A minibinder against a DOG1 domain-containing protein

The target, a DOG1 domain-containing protein from Lythraceae: MVPVYPLLSSNKKKKHSRSRNQDPQRFHPFCRCPNHQLICINHRVSVLSALFPFKKTSRRFKSYHRDWLESLRNRLLPRLCRSISAPTASLDDLSAHVSALLGHFQTYYAALDRAAASPDQVPLLLDPPWRGPLERSFLFLGDLHPYLFTNLLRSLLDGDGSNDEYELGCNLDFNKDGQFVEKQWQTAMAWRNSSESLRPRIEEIERGLRLMLPALLGRMRAAQMRFVGHLAAGWPEDCGDEAAAAVIGEAAAEEMEELGRVLRDVNRLRHSTISEIVGATTVYEAALFLQALGKFVIGLASLD

The starting binder, 66 residues long: MKIKFDPNSPNWKKDAKKEFERILDFLERPPDEDDEDFEEYGLSPDTYPYFAIQIFKFVRQILEKL

In silico complex, binder last:
Amino acid sequence: MVPVYPLLSSNKKKKHSRSRNQDPQRFHPFCRCPNHQLICINHRVSVLSALFPFKKTSRRFKSYHRDWLESLRNRLLPRLCRSISAPTASLDDLSAHVSALLGHFQTYYAALDRAAASPDQVPLLLDPPWRGPLERSFLFLGDLHPYLFTNLLRSLLDGDGSNDEYELGCNLDFNKDGQFVEKQWQTAMAWRNSSESLRPRIEEIERGLRLMLPALLGRMRAAQMRFVGHLAAGWPEDCGDEAAAAVIGEAAAEEMEELGRVLRDVNRLRHSTISEIVGATTVYEAALFLQALGKFVIGLASLD
Amino acid sequence: MKIKFDPNSPNWKKDAKKEFERILDFLERPPDEDDEDFEEYGLSPDTYPYFAIQIFKFVRQILEKL
């Protein structure tokens, strides 16, 4: 029932006879504190075990993510949506809301970068317990797949899978007073004109992703190979528990540091992709893109 | 690839070393586009990060045994 204690006790005998240091302290291995070594191993194992979580109950980033989503859902996205729809909204007002929402995503990726600097957070960021199973098919290395951003923009540009200019014109309406809805007309004309210049820009962004995403996965694969290789090479065949814990500790420190860098780099790629889309579009196109992205993020979080 | 480990085996430390070597052999093989493991090497968001987590769970089992 309490297997940890018997397990630790039974393993103490082996480290004195088969430690990695095959010279059991030539000066007289007067380890007069067997309980001290057991206590030290237990503390080391406890510290190391925190780096390899099994639990879905971590609360550190989960509370931030919830609060970030609440700000998006209840304040930033509604303000953007009203600005898109309002016939009286100025371009300056729309630009301010675009900048605020883009900044909200920047703050999010900065928070992910800060969390990735803590080794005990790295595995949780890679496989976030605050994401439900239905969300995971949209994730890449712990957060939204970067292709989602360009695919979302293409979906808006193509409409219902069609890029037909006369369909855009046919969707224009007059209100009941016969007034032409000029903002909707300006939106339709903006998409129409941008389609020819925007598609090559999207293809350029996607070409960058096709190069960088495999490289990031290659770095992760290389990190896993170094981690497992370190364990395989250093694993004491004669089973000193203290030597085994030491090998795990050395390998884990290096692994979590490199995976933290991979997570930071992929999150910077996500933010850069969003920023490049905003930079390649007009203010109104960027507003429509960020509106769709915000709705997708909120909708994804609601699946569970 | 599935990671196999019986922590109750009397030879569990040797078994762990063999499994580390088996995992390393799997990771060292370059992905082949015609290989059914191709998506595990990084073309599917569902497979490659998942294997890293399986490796971490294996190490956690070892730590719990220590």
């Amino acid at each position: 029932m309490v297997p940890v204690y018997p397990l630790l006790s039974s393993n103490k005998k082996k480290k004195h006879s088969r430690s990695r240091n095959q010279d059991p302290q030539r000066f007289h291995p007067f380890c007069r504190c067997p309980n001290h070594q057991l206590i030290c191993i237990n503390h080391r194992v406890s510290v190391l075990s925190a780096l390899f979580p099994f639990k879905k109950t971590s609360r550190r980033f989960k509370s931030y993510h919830r609060d970030w989503l609440e700000s998006l859902r209840n304040r930033l996205l509604p303000r953007l949506c009203r600005s898109i729809s309002a016939p009286t909204a100025s371009l300056d007002d729309l630009s301010a809301h675009v900048s605020a929402l883009l900044g909200h995503f920047q703050t999010y990726y900065a928070a992910l970068d800060r969390a990735a600097a803590s080794p005990d957070q790295v595995p949780l960021l890679l496989d976030p317990p605050w994401r439900g199973p239905l969300e995971r098919s949209f994730l890449f290395l712990g957060d939204l797949h970067p292709y989602l951003f360009t695919n979302l923009l293409r979906s808006l540009l193509d409409g219902d899978g069609s890029n037909d200019e006369y369909e855009l014109g046919c969707n224009l309406d007059f209100n009941k007073d016969g007034q032409f809805v000029e903002k909707q007309w300006q939106t339709a004309m903006a998409w129409r004109n941008s389609s020819e210049s925007l598609r090559p820009r999207i293809e350029e962004i996607e070409r960058g992703l096709r190069l960088m995403l495999p490289a990031l996965l290659g770095r992760m694969r290389a990190a896993q190979m170094r981690f497992v290789g370190h364990l395989a090479a250093g694993w004491p065949e004669d089973c000193g528990d203290e030597a085994a814990a030491a090998v795990i500790g050395e390998a884990a420190a290096e692994e979590m540091e490199e995976l933290g860098r991979v997570l930071r780099d992929v999150n910077r790629l996500r933010h850069s992709t969003i920023s490049e889309i905003v930079g390649a579009t007009t203010v109104y196109e960027a507003a429509l893109f960020l509106q769709a992205l915000g709705k997708f993020v909120i909708g994804l979080a609601s699946l569970d | 690839m599935k990671i196999k480990f019986d922590p109750n085996s009397p030879n569990w430390k040797k078994d762990a070393k063999k499994e580390f070597e088996r995992i390393l052999d799997f990771l060292e093989r370059p992905p082949d586009e015609d290989d059914e493991d191709f998506e595990e090497y990084g073309l599917s968001p569902d497979t490659y990060p998942y294997f890293a987590i399986q490796i971490f769970k294996f190490v956690r089992q070892i730590l719990e045994k220590l």

The site is largely helical and hydrophobic. Binder helix 1 lies along the target from Arg221 to Trp235, while helix 3 meets target Phe52, Leu126, Phe227 and their neighbors. All structures here are models, and their binding effects are computed rather than measured.

Each design is built on the best sequence so far, called the template, and compared with it. Residues belong to the binder unless assigned to the target.

1. The E21Y/D46T/P49E/I55W design is predicted to associate less readily than the template, here the starting binder. Tyr21 settles against target Ala232, Glu49 adds a hydrogen bond to the backbone of target Leu141, and Trp55 extends to target Leu231. However, Ala52 leaves target Gln224 and Phe56 leaves target Phe227, suggesting that the bulky tryptophan may displace its neighbors.

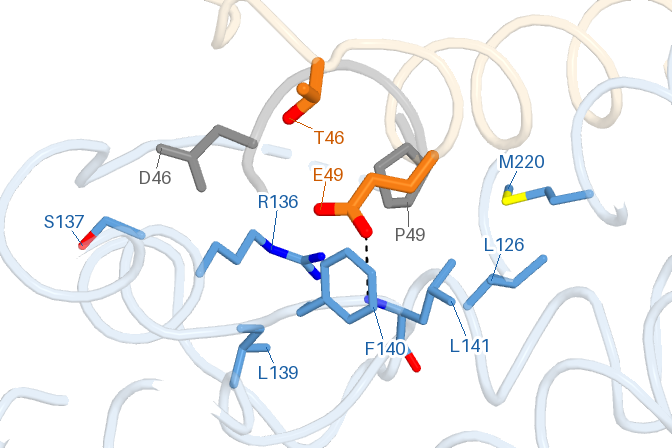
P49E and D46T near target Arg136, Phe140 and Leu141, with old side chains gray, new ones orange and target residues blue. The close-ups each come from a single predicted structure, whose polar contacts are dashed; a bond that most other predictions lack is treated as absent in the text.

2. Computed for K17E/D46N/K65L: weaker binding to the target. Lys17 lies against target Trp235 and Glu237 and hydrogen-bonds to the backbone of target Ala232. Glu17 keeps only the tryptophan contact. A carboxylate cannot replace lysine as a hydrogen-bond donor and may be repelled by target Glu237, a plausible cause since positions 46 and 65 hardly engage the target.

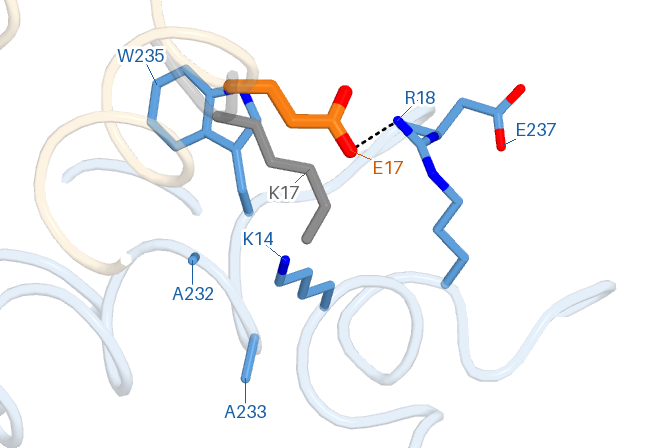
K17E beside target Ala232, Trp235 and Glu237.

3. Design K2E/D6N/F56L/L63K has a predicted affinity similar to that of the template, which is retained. Leu56 only grazes the pocket that Phe56 fills around target Pro123, Phe227 and Met256, and Lys63 loses target Ile248. The binder shifts, bringing Pro49 onto target Phe140 and Ile62 onto target Ile248, which may compensate.

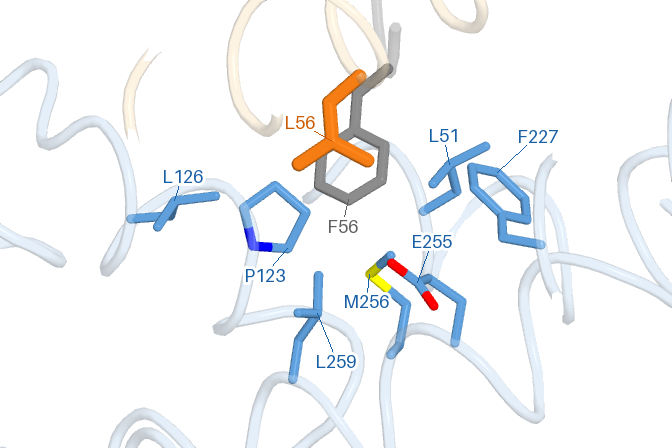
F56L among target Pro123, Phe227 and Met256.

4. Against the target, F20Y/L27R/Y41R/F56L is predicted to perform far worse than the template. No reliable bound arrangement emerges, so only the old contacts offer clues. Phe20 sits among target Val228, Leu231, Ala232 and Trp235, where an added hydroxyl could be costly to bury. Arg27 would place a positive charge near target Arg221.

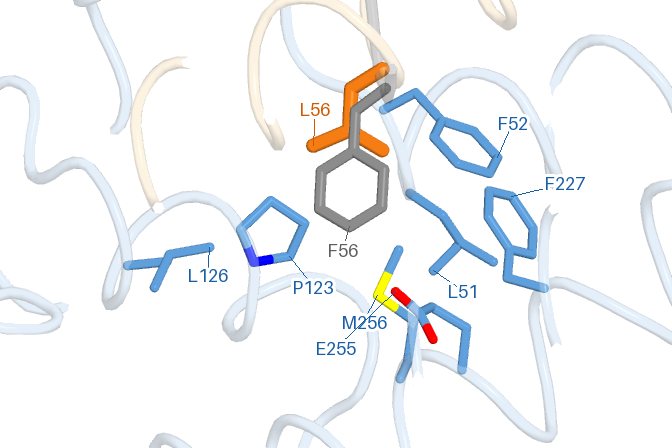
F56L overlaid on the template's pose, with target Phe52, Pro123 and Phe227.

5. With R29N/D37E/L63K, predicted binding worsens. Leu63 nestles among target Leu48, Phe52 and Ile248, whereas Lys63 only skims this region. The binder moves, and positions 28 and 29 lose their backbone hydrogen bonds to target Arg221. Since design 3 tolerates L63K, any cost of that lysine apparently depends on the accompanying substitutions.

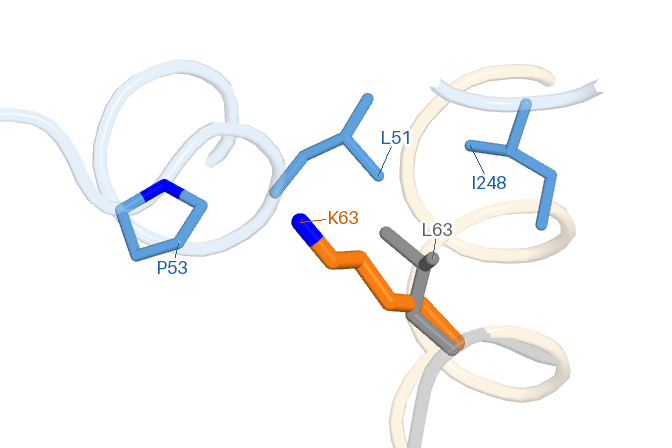
L63K near target Leu51, Pro53 and Ile248, with the template overlaid on the new pose.

6. The predicted effect of L27Q/E28K/I62H on binding is strongly unfavorable. Gln27 keeps its backbone bond to target Arg221 but leaves target Gln224, Lys28 loosens from target Met225, and His62 gives up the isoleucine's contact with target Trp235. The binder also shifts, and the salt bridge from Lys13 to target Asp241 breaks. Polar replacements at 27 and 62 may undermine the packing of both contacting helices.

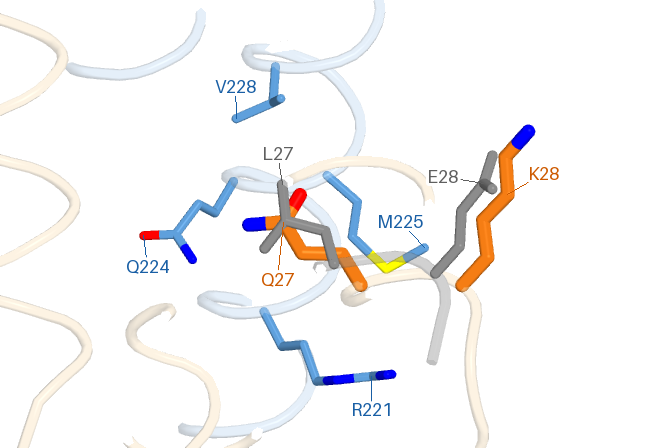
L27Q and E28K near target Arg221, Gln224 and Met225, with the template overlaid on the new pose.

7. The G42A/V59I/I62E/L63V design is expected to associate far less readily than the template. It cannot be placed on the target with confidence. In the template, Val59 and Leu63 share target Phe52 and Ile248, while Ile62 covers target Trp235. Reshaping this nonpolar face while adding a charge probably spoils its fit, although the substitutions' effects cannot be separated.

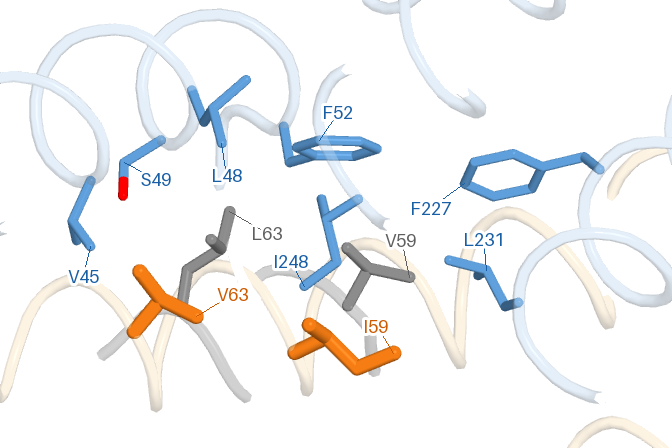
L63V and V59I overlaid on the template's pose, with target Leu48, Phe52, Phe227 and Ile248.

8. Computed for L27G/L63I/L66Q: much weaker binding. The modelled complex is too uncertain to supply new contacts. Glycine removes the side chain that rests on target Gln224 and Met225, and may destabilize helix 1. Ile63 alters the branching beside target Leu48, and Gln66 puts an amide where leucine meets target Ala244 and Ala245.

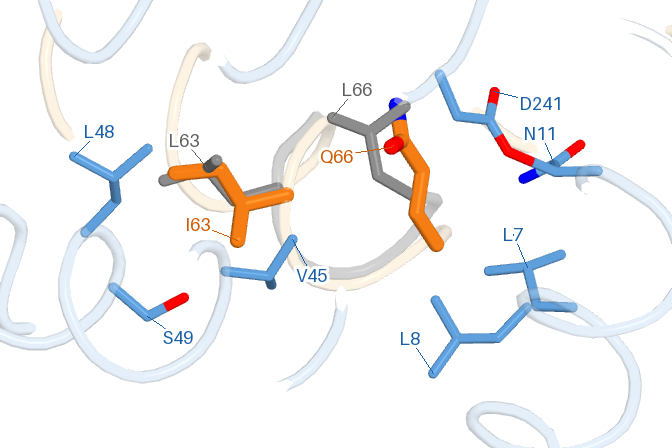
L66Q and L63I overlaid on the template's pose, with target Leu48, Ser49 and Asp241.

9. Design P30A/E33P/P45D/Y50R has higher predicted affinity and becomes the template. Loop positions that were mostly idle now engage. Ala30 makes a backbone hydrogen bond to target Arg221 as Arg29 loses its own, Pro33 lies on target Pro214 and Leu217, and Asp45 meets target Phe140 and hydrogen-bonds to target His145. This broader footprint plausibly outweighs the like-charge approach of Arg50 to target Arg136.

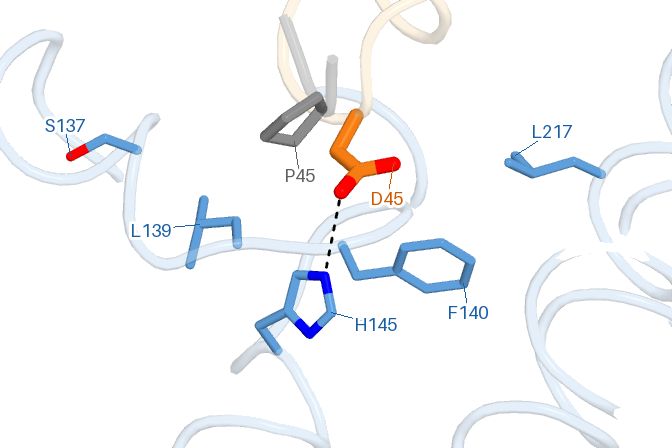
P45D beside target Phe140, His145 and Leu217.

10. Against the target, A16V/D32E/A52E is predicted to perform on par with the template and is not carried forward. Val16 touches target Trp235 as alanine does. The longer Glu32 forms a salt bridge with target Arg221, and Glu52 turns alanine's glancing contact with target Gln224 into a hydrogen bond. Its nearness to target Glu255, and the lost bond from Tyr48 to the backbone of target Arg221, may offset these gains.

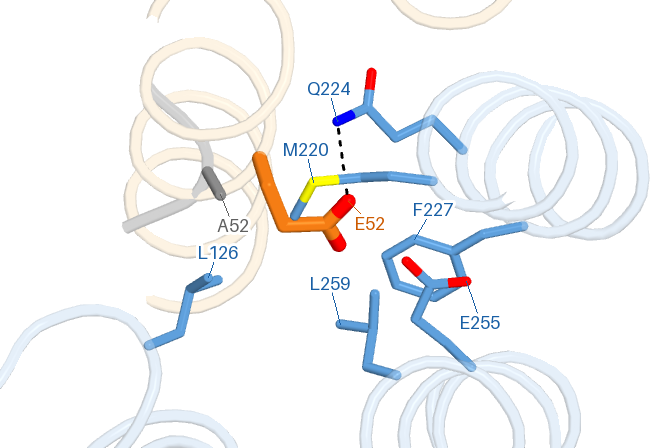
A52E among target Met220, Gln224, Glu255 and Leu259.

11. With D45I/P49N/I53L/R60K, predicted binding worsens sharply. Ile45 still meets target Phe140 but cannot hydrogen-bond to target His145. Lys60 stays against target Phe52 without arginine's bond to its backbone, and Leu53 loses target Pro123. Asn49 gains a bond to the backbone of target Leu126, apparently too little to repay the losses.

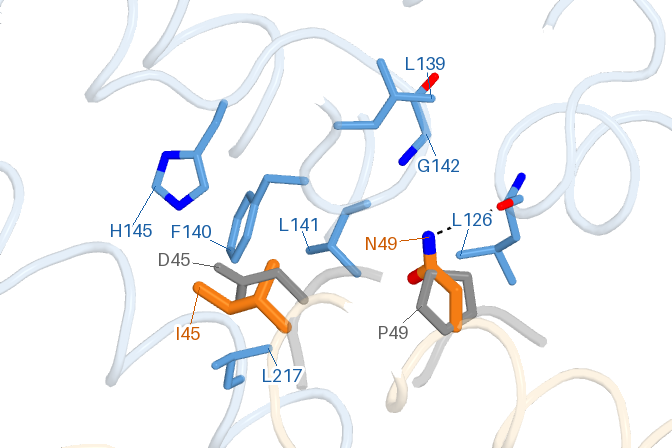
D45I and P49N near target Leu126, Phe140, Leu141 and His145.

12. The predicted effect of L43F/Y48F/F56L on binding is about neutral, and the template stands. Position 43 stays off the interface. Phe48 lacks the tyrosine's hydrogen bonds to target Arg221 and Gln224 but picks up target Leu217. Leu56 retains target Pro123, Phe227 and Met256, suggesting that a smaller hydrophobic residue can serve in this pocket.

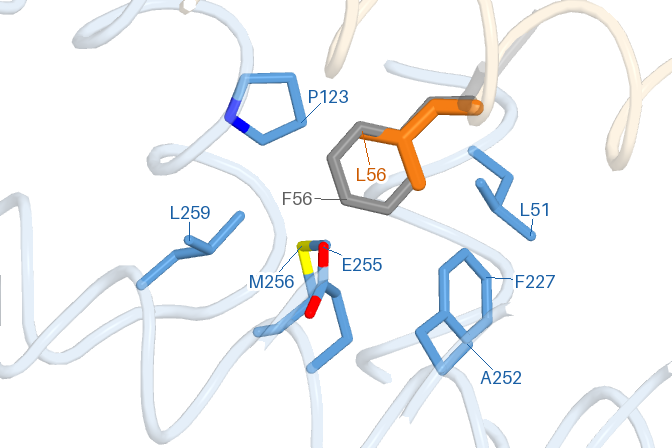
F56L among target Leu51, Pro123, Phe227 and Met256.

13. The Y48F/A52E/E64K design is predicted to associate more readily than the template and replaces it. Phe48 rests on target Leu217 and Arg221, and both its backbone and Glu52 hydrogen-bond to target Gln224. Lys64 lies against target Phe52, where glutamate makes no lasting contact. Y48F and A52E each appear earlier in neutral designs, so the gain may come from Lys64, their pairing, or both.

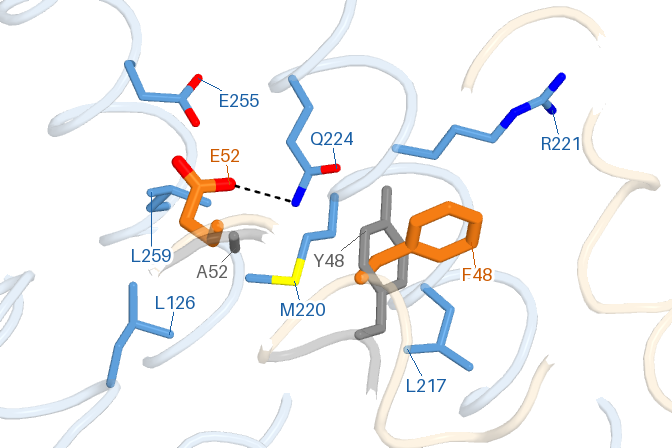
Y48F and A52E near target Leu217, Arg221 and Gln224, with the previous binder overlaid on the new pose.

14. Computed for A30N/P33E/F56L/K64E: much weaker binding. Asn30 loses the backbone bond to target Arg221, Glu33 abandons the patch around target Pro214, and Glu64 leaves target Phe52. The binder shifts, drawing Phe20 and Leu24 off target Val228. Leu56 keeps most of its pocket and is tolerated in designs 3 and 12, so the other substitutions are likelier causes.

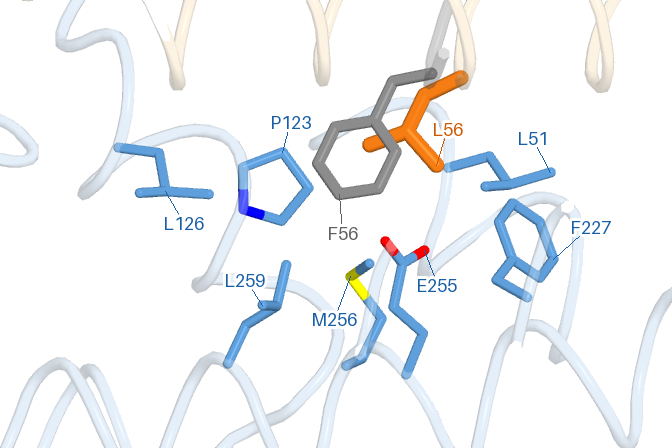
F56L beside target Leu51, Pro123, Leu126 and Met256.

15. Design P33I/R60M/I62V has far lower predicted affinity than the template. No dependable pose is found, leaving the reasons tentative. Ile33 removes the rigid ring seated on target Pro214, Leu217 and Gly218. Met60 cannot donate the hydrogen bond that Arg60 now makes to the backbone of target Leu51, and Val62 has less reach toward target Trp235.

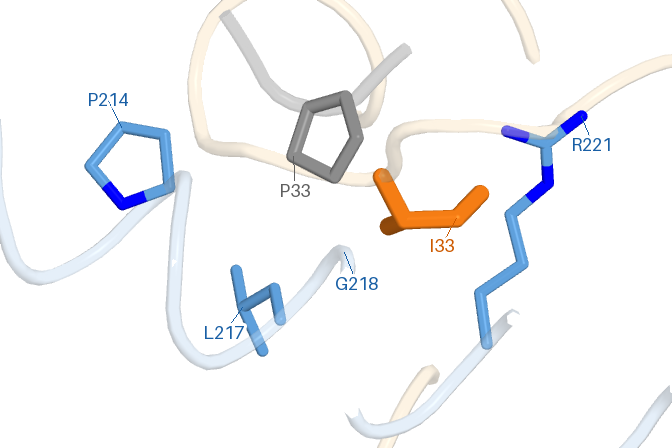
P33I overlaid on the template's pose, with target Pro214, Leu217 and Gly218.

16. Against the target, L27I/D32L/R60L is predicted to perform far worse than the template. Ile27 preserves the leucine's contacts. Leu32, however, forfeits the salt bridge that Asp32 makes with target Arg221 in this template, and Leu60 touches target Leu48 and Leu51 without arginine's hydrogen bond. Nonpolar contact seems a poor replacement for these polar links.

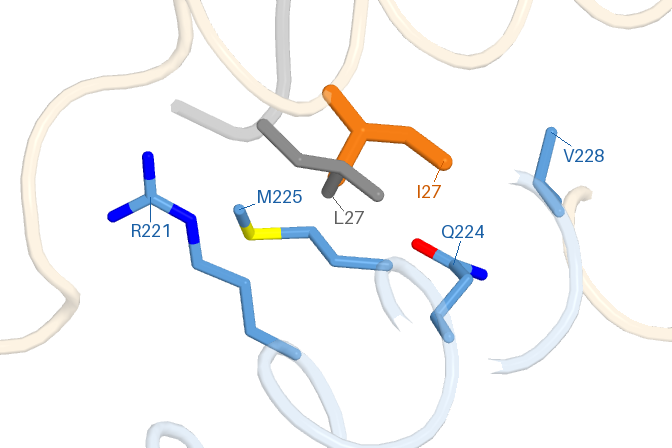
L27I beside target Arg221, Gln224 and Met225.

The best overall is design 13, which carries P30A/E33P/P45D/Y48F/Y50R/A52E/E64K. Its interface is modelled with confidence, and it is predicted to bind far better than the starting binder.

Its sequence: MKIKFDPNSPNWKKDAKKEFERILDFLERAPDPDDEDFEEYGLSDDTFPRFEIQIFKFVRQILKKL

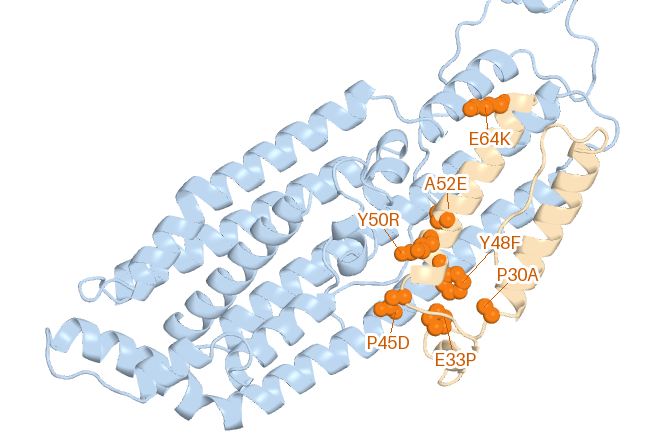
The final complex, with the target pale blue, the binder pale orange and side chains that differ from the start as orange spheres.

The predictions favor a hydrophobic helical face secured by polar contacts. On helix 1, Phe20, Leu24 and Leu27 cover the target from Gln224 to Trp235, while Lys13 pairs with target Asp241 and Lys17 bonds to the backbone of target Ala232. On helix 3, nonpolar residues at 55, 56, 59, 62 and 63 continue the face, and position 56 can take leucine in some settings. Phe48 and Glu52 near target Gln224, with Lys64 on target Phe52, are favored as a set.

In the loops, the models favor alanine at 30 and an acidic residue at 32 beside target Arg221, proline at 33 against target Pro214 and Leu217, and aspartate at 45 facing target His145. They disfavor designs that replace Leu27, Pro33, Arg60 or Ile62, even with similar residues, or that make position 17 acidic. Because every substitution is tested alongside others, these preferences remain inferences. The broad pattern is to avoid adding polarity to the hydrophobic face or trading its bordering hydrogen bonds and salt bridges for nonpolar bulk.